Interviewer: The target is a CheW-like domain-containing protein from Candidatus Parcubacteria bacterium: MPIKVYKFILFHLADELWAMPLLPASQFIACEAITLIPGAPKNVLGLVYHGGKIISLLDTSGILSVRAKRANSRTCLVFDYQGDYYGLEVDSGNNTVKSKKIFTDRKKKNFNKYIKINKNKVYILDIETLWQQVKIYD

The starting nanobody, numbered sequentially along its chain, is: QVQLVESGGGLVRPGGSLRLSCAASGSTSNIAAMGWYRQAPGKQRELVARIITRRLIFYADSVKGRFTISRDNAKNAVYLQMNSLKPEDTAVYYCNALQLGDKPTEYWGQGTQVTVSS

Predicted complex (target, then binder):
């Protein structure tokens, strides 16, 4: 019987390693020409046009309530969710990994799931929680 | 060049409903966002609603819960369902689109009048 194996893509943000479930078209790109959108929802930085695709760029540090590292160029984790392209602004990319188990930190309210890599906790940017943190009406 | 044509405006009593439509034509590839603004006499134009993706939608506080924006990407069309209309919703409503590419370009429709009168 095959054992369920979860796949993640790793990234660095605020001197921490984070995981996101591996989604279609997941990749890291350099994002430069951000087009601002007046009245954009909270945690939306703007739009990026890259490789013929329109990418909605999210403020990952705001979503995760961490302090972003300022950089001269932006690294963006791009993914396809239900036919729309999104990007997470991150400090840098890392490997993909597999894990057989997902743990819960019951002391945390948001983003409380994690995997273990070399016995270290790596918290998951859970997709459903991501959408709850992106304001639609503000 | 992109042309935006609004329709669906009109006269309605308070509490009534209207559905605005806007169709984009011309060179319509890479339209990243579509939305609605309104301008009442003597007031500044204000953003009413904008849709970027199915998950990224914005509403002005004054219309939340009463107005619903939706988009048909295949038709390059945007819609505004306006329910529970109030006299203060009276304005010219403008369709807006943001097209990406070599240079981001913003387009505006001619406007459609919405009048809410008892």
């Amino acid at each position: 019987m095959p054992i369920k194996v979860y796949k993640f893509i790793l990234f660095h943000l605020a001197d921490e390693l984070w995981a996101m479930p591996l989604l279609p078209a997941s990749q890291f790109i350099a994002c430069e020409a951000i087009t601002l959108i007046p009245g954009a929802p909270k945690n939306v930085l703007g739009l990026v046009y890259h490789g013929g695709k329109i990418i909605s760029l999210l403020d990952t540090s705001g979503i995760l309530s961490v302090r972003a590292k300022r950089a001269n160029s932006r690294t963006c984790l791009v993914f396809d969710y239900q036919g729309d392209y999104y990007g997470l602004e991150v400090d840098s990319g890392n490997n993909t990994v597999k894990s057989k188990k997902i743990f819960t930190d019951r002391k945390k309210k948001n983003f409380n799931k994690y995997i273990k890599i070399n016995k270290n906790k790596v918290y998951i940017l859970d997709i459903e929680t991501l959408w709850q943190q992106v304001k639609i009406y503000d | 060049q992109v042309q935006l044509v609004e329709s669906g405006g009109g006269l309605v009593r308070p509490g009534g409903s209207l559905r605005l439509s806007c169709a984009a034509s011309g060179s319509t590839s890479n339209i990243a966002a579509m939305g609605w603004y309104r301008q009442a006499p003597g007031k500044q134009r204000e953003l009413v609603a904008r849709i970027i993706t199915r998950r990224l939608i914005f509403y002005a506080d004054s219309v939340k819960g009463r107005f619903t924006i939706s988009r048909d990407n295949a038709k390059n069309a945007v819609y505004l369902q306006m329910n529970s209309l109030k006299p203060e919703d009276t304005a010219v409503y403008y369709c807006n689109a943001l097209q990406l590419g070599d240079k981001p370009t913003e387009y505006w429709g001619q406007g459609t009048q919405v009048t809410v009168s008892s």

Designer: All structures and outcomes here are computed, not measured.

Interviewer: Would p.Ile52Leu, in the nanobody's CDR2, tighten or loosen the grip on the target?

Designer: Neither, the prediction suggests. Both of these similar hydrocarbon side chains rest against target Ile37. The starting design remains our reference.

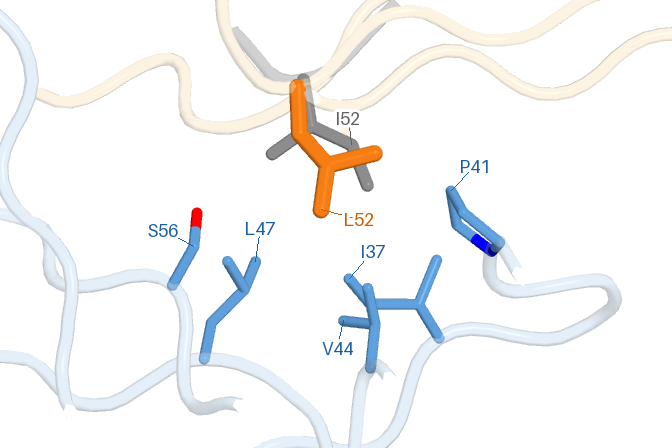
Nanobody p.Ile52Leu near target Ile37, Pro41, Val44, Leu47 and Ser56, with the old side chain gray, the new orange and target residues blue. Each close-up shows one of several predicted models, with close polar atoms joined by dashes; only those that persist from model to model count as bonds in the text.

Interviewer: Assume p.Ile31Phe enters CDR1. Is binding predicted to drop?

Designer: Yes, it is. Ile31 only grazes target Ile54, and phenylalanine finds no lasting partner. Neighboring Asn30 loses its hydrogen bond and packing with target Tyr49, so the ring may disturb the loop.

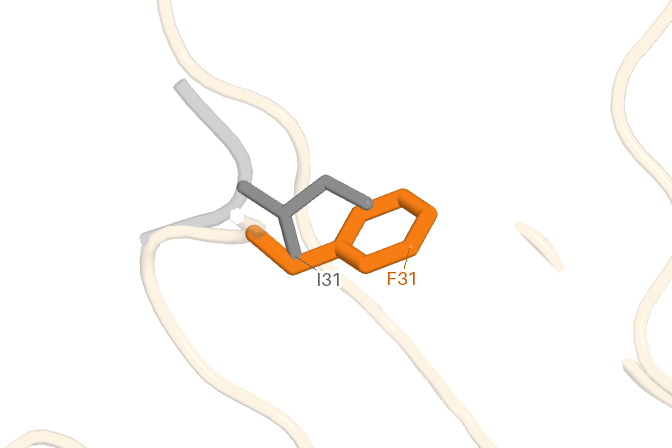
Nanobody p.Ile31Phe, with no target residue close enough to draw.

Interviewer: With p.Ile57Glu in CDR2, would the complex be more or less stable?

Designer: Less stable, as modelled. Either residue merely skims target Pro41, Ile136 and Tyr137. The likelier cost is indirect: despite gains elsewhere in the loop, nanobody Thr53 loses its packing on target Asp84 and Tyr86, and its hydrogen bond to the latter.

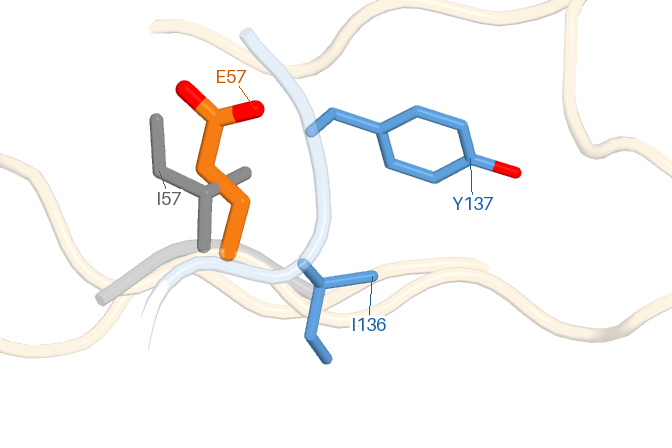
Nanobody p.Ile57Glu beside target Ile136 and Tyr137.

Interviewer: Which way does binding move with p.Arg54Ser in CDR2 and p.Leu100Val in CDR3?

Designer: No real change is predicted. Serine gives up arginine's salt bridge to target Asp84 and the hydrogen bonds there and at Gln82. The shorter valine keeps target Thr35 and Ile54 but misses Leu47 and Tyr49. The contacts don't explain why this mutant holds level.

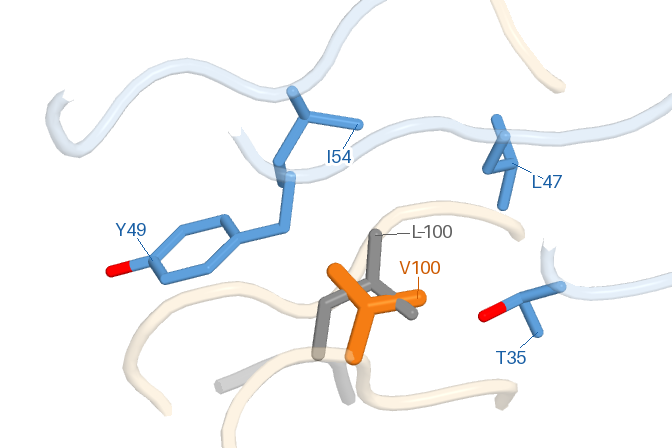
Nanobody p.Leu100Val with target Thr35, Leu47, Tyr49 and Ile54.

Interviewer: Does p.Leu100Glu alone lose or gain affinity?

Designer: It gains predicted affinity and becomes the reference. Glutamate keeps leucine's packing on target Thr35, Leu47, Tyr49 and Ile54 and adds a hydrogen bond to Thr35. A carbon stem with a polar tip seems to suit this mixed surface. Elsewhere, nanobody Arg55 gains a salt bridge to target Glu128, while nanobody Tyr59 leaves target Tyr137.

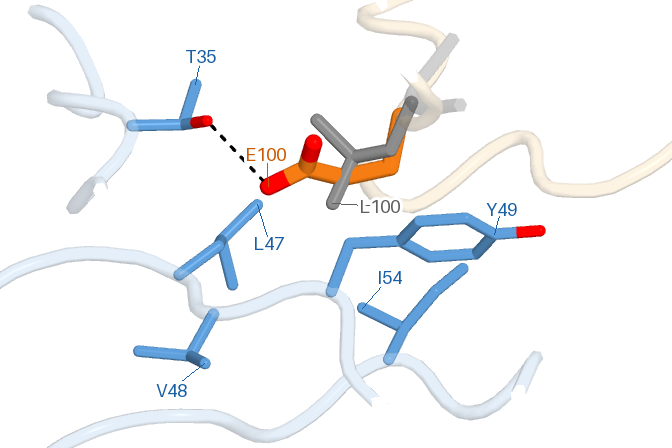
Nanobody p.Leu100Glu with target Thr35, Leu47, Val48, Tyr49 and Ile54.

Interviewer: Would one expect p.Phe58Ser, in CDR2, to bind less well than that reference?

Designer: No, comparable binding is expected. Serine preserves phenylalanine's contact with target Pro41, and hydrogen-bonds to the backbone of Gly39. That may be offset by losing the Arg55 salt bridge and nanobody Arg54's backbone bond to target Asp84. The reference stands.

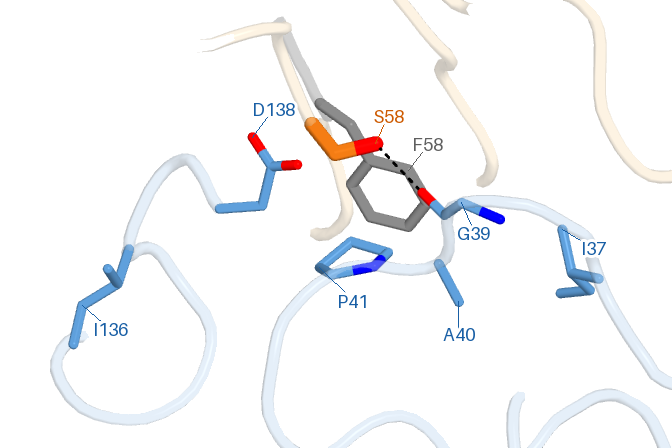
Nanobody p.Phe58Ser by target Ile37, Gly39, Ala40, Pro41, Ile136 and Asp138.

Interviewer: Would p.Arg54Pro with p.Phe58Tyr tighten or loosen the grip?

Designer: Probably neither, by the prediction, so neither is kept. Proline surrenders arginine's bonds to target Gln82 and Asp84, and tyrosine leaves Pro41 to brush Gly39. Nanobody Arg55 swaps target Glu128 for a hydrogen bond to Tyr81. Again Arg54 looks dispensable.

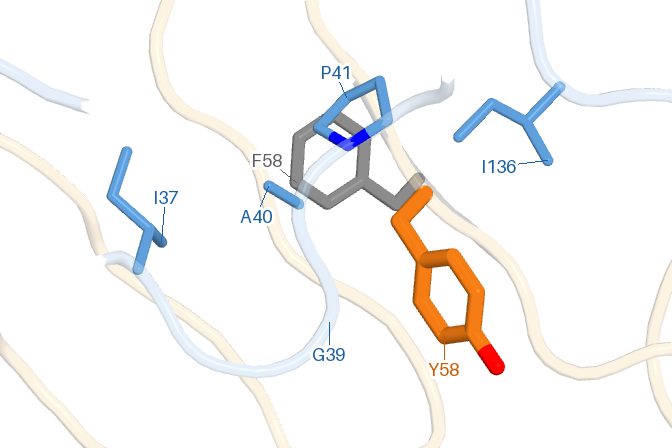
Nanobody p.Phe58Tyr by target Ile37, Gly39, Ala40, Pro41 and Ile136.

Interviewer: Suppose CDR3 takes p.Gly101Trp. Is binding predicted to fall?

Designer: Yes, it is. For all its bulk, tryptophan makes only glancing contact with target Tyr49, as glycine does. Nanobody Asn30 loses its hold on that tyrosine and settles against target Ile54, which suggests crowding.

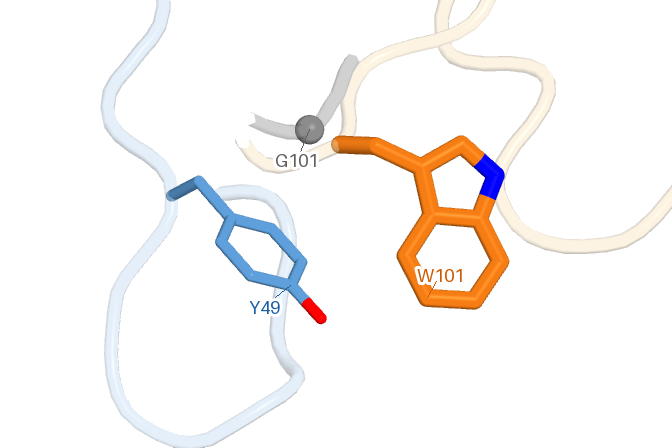
Nanobody p.Gly101Trp near target Tyr49.

Interviewer: With p.Ala32Asp in CDR1 and p.Pro104Asn in CDR3, is the complex more or less stable?

Designer: Far less stable, as computed. Alanine sits against target Ile54, whereas aspartate lies against Leu47 and Tyr49 and hydrogen-bonds to the tyrosine, which nanobody Asn30 releases. Asparagine largely loses proline's packing on target Thr35, and nanobody Arg50 comes off target Ile37. A charge beside leucine may be costly, as may losing proline's rigidity, but we can't separate them.

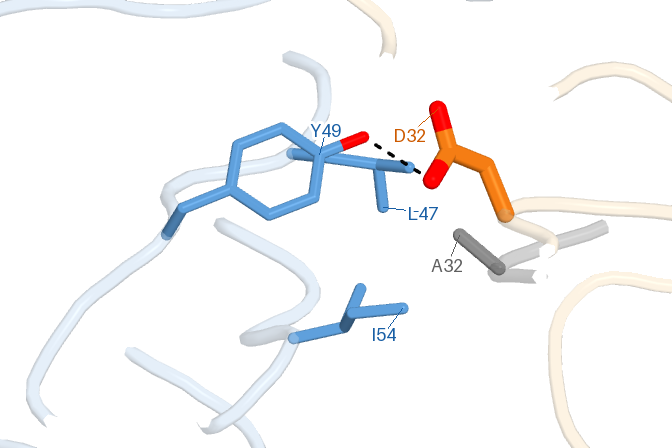
Nanobody p.Ala32Asp with target Leu47, Tyr49 and Ile54.

Interviewer: Which way does binding go with p.Asn30Gln, p.Arg55Gln and p.Leu98Tyr, one in each CDR?

Designer: Downward, in the prediction. Gln30 keeps asparagine's contacts with target Tyr49. Gln55 drops the salt bridge to target Glu128 but keeps Trp131, adds Tyr81 and Tyr86, and hydrogen-bonds to Lys135. Tyr98 presses on target Ile37 and Pro38, where leucine makes little contact. However, nanobody Ile52 loses Ile37, and Arg54 its backbone bond to target Asp84. Tyrosine may crowd the site, though no substitution is isolated.

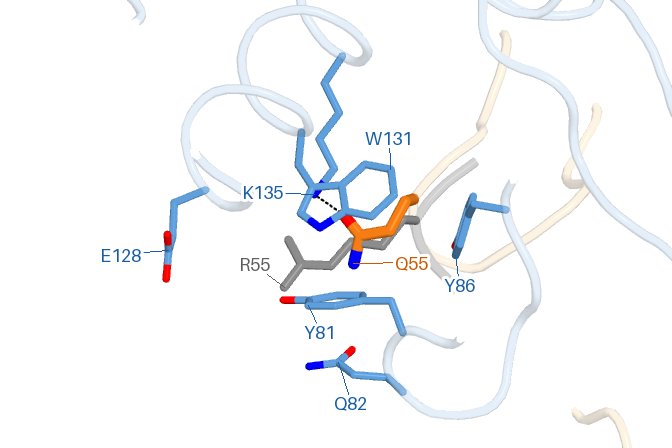
Nanobody p.Arg55Gln among target Tyr81, Gln82, Tyr86, Glu128, Trp131 and Lys135.

Interviewer: Does p.Ile52Tyr with p.Leu98Met lose or gain affinity?

Designer: It loses a great deal of predicted affinity. Tyrosine keeps target Ile37 and reaches Leu47, which methionine, like leucine, only brushes. But nanobody Arg50 loses both Ile37 and its hydrogen bond to the target's Pro38 backbone, and nanobody Leu56 leaves target Tyr86. The large ring may be pushing its neighbors out of place.

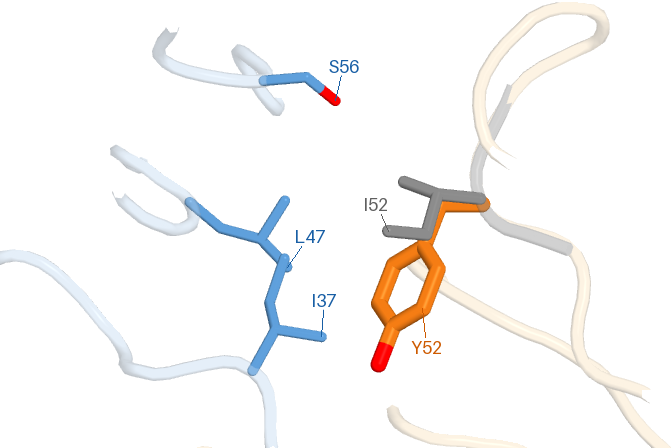
Nanobody p.Ile52Tyr with target Ile37, Leu47 and Ser56.

Interviewer: Is the mutant with p.Arg55Gln and p.Leu98Ile predicted to bind less well than the reference?

Designer: No, better binding is predicted, and this mutant becomes the reference. Gln55 again trades the Glu128 salt bridge for a place among target Tyr81, Tyr86 and Trp131, whose rings may suit a neutral amide. Isoleucine, branching nearer the backbone, settles on target Ile37, which leucine only skims. Nanobody Arg54 also packs against target Gln82. Either substitution could be responsible.

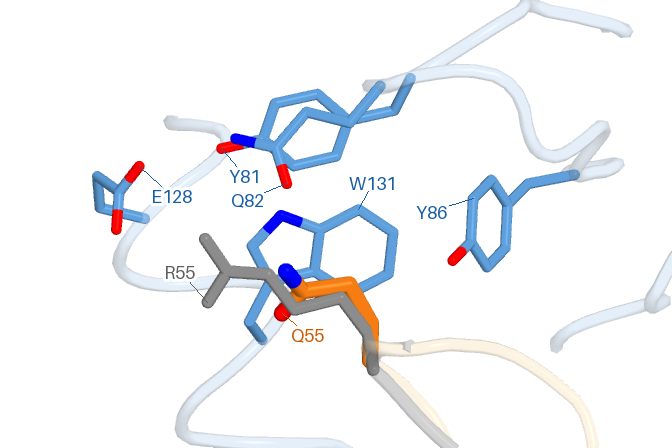
Nanobody p.Arg55Gln among target Tyr81, Gln82, Tyr86, Glu128 and Trp131.

Interviewer: On this reference, would p.Ile52Leu tighten or loosen the grip?

Designer: Loosen it, the model predicts. Leucine now only grazes target Ile37 and its surroundings. Nanobody Arg50 also loses Ile37, and Arg54 its salt bridge to target Asp84. The same substitution is neutral in the starting design, so its effect depends on context, perhaps on Ile98 now sharing that patch.

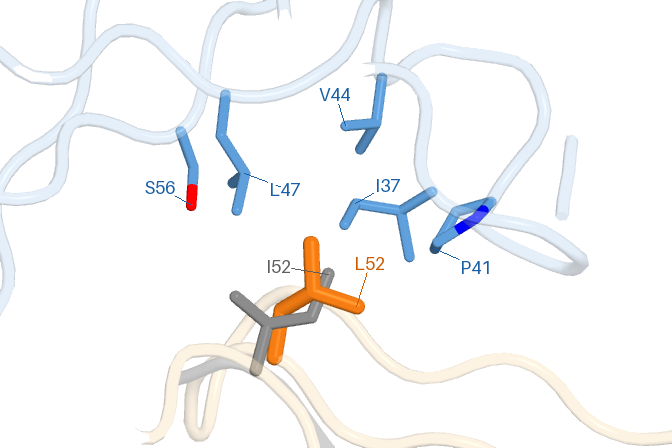
Nanobody p.Ile52Leu near target Ile37, Pro41, Val44, Leu47 and Ser56.

Interviewer: Assume p.Ala32Gly, p.Arg54Pro and p.Phe58Ser go in together. Is binding predicted to drop?

Designer: No, it's predicted to rise, and all three join the reference. Glycine gives up alanine's packing on target Ile54, and proline sheds arginine's contacts with Gln82 and Asp84. Serine retains target Pro41, bonds to the Gly39 backbone, and uses its own backbone to bond to Asp138. Meanwhile nanobody Ala33 reaches target Ile37, Arg50 meets Gly39, and Gln55 bonds to Lys135. Smaller side chains may allow closer seating, but the credit belongs to the set: Ser58 alone is neutral on an earlier reference.

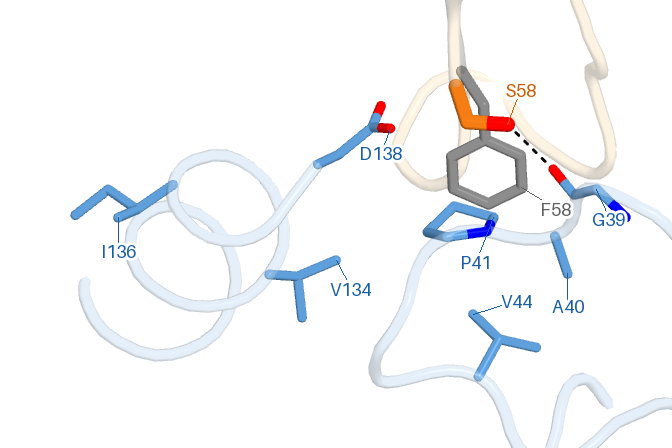
Nanobody p.Phe58Ser by target Gly39, Ala40, Pro41, Val44, Val134, Ile136 and Asp138.

Interviewer: With p.Gly32Ala, p.Gln55Ser and p.Ser58Lys, would the complex be more or less stable?

Designer: Less stable, by the prediction. Alanine regains target Ile54, but nanobody Ala33 loses target Ile37. Ser55 keeps only target Trp131, apparently too short for Tyr81, Tyr86 and Lys135. Lys58 lies against target Ala40 and Pro41 without serine's hydrogen bonds. Any of these losses could matter.

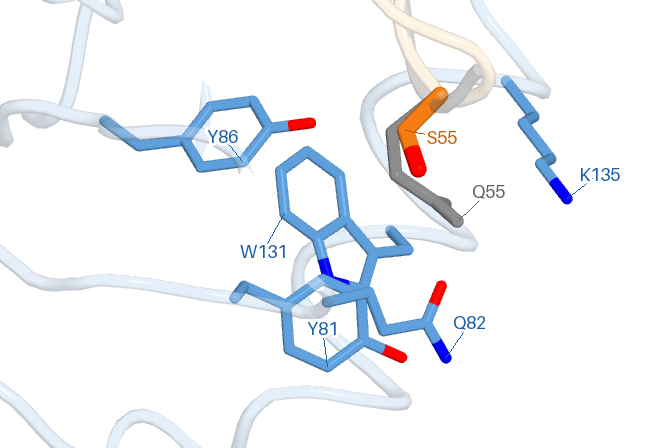
Nanobody p.Gln55Ser among target Tyr81, Gln82, Tyr86, Trp131 and Lys135.

Interviewer: Which design comes out best overall?

Designer: The one carrying p.Ala32Gly, p.Arg54Pro, p.Arg55Gln, p.Phe58Ser, p.Leu98Ile and p.Leu100Glu. It is predicted to bind far better than the start, with a confidently modelled interface.

Its sequence is: QVQLVESGGGLVRPGGSLRLSCAASGSTSNIGAMGWYRQAPGKQRELVARIITPQLISYADSVKGRFTISRDNAKNAVYLQMNSLKPEDTAVYYCNAIQEGDKPTEYWGQGTQVTVSS

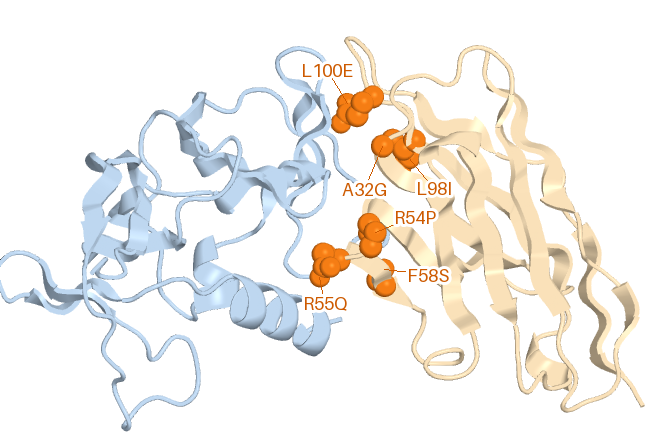
The final complex, with the target pale blue, the nanobody pale orange and side chains that differ from the start as orange spheres.

Interviewer: What does this target want from a binder?

Designer: Around target Ile37, the predictions favor compact hydrophobic residues at nanobody positions 33, 52 and 98, with Arg50 packing alongside and bonding to the Pro38 backbone. On the target's Thr35 and Tyr49 surface, they favor Asn30's amide, Pro104's packing and a glutamate at 100, the only substitution that helps by itself.

Against the target's aromatic cluster of Tyr81, Tyr86 and Trp131, they favor Thr53's hydroxyl, Leu56's hydrocarbon and a neutral amide at 55. Glycine at 32, proline at 54 and serine at 58 work in combination, and the salt bridges to target Asp84 and Glu128 appear expendable.

They disfavor large rings at 31 and 101, glutamate at 57 and, less certainly, tyrosine at 52 or 98 and aspartate at 32. Above all, they favor leaving established contacts intact: every mutant that pulls Asn30 off target Tyr49, Arg50 off target Ile37 or Thr53 off target Tyr86 is predicted to bind worse.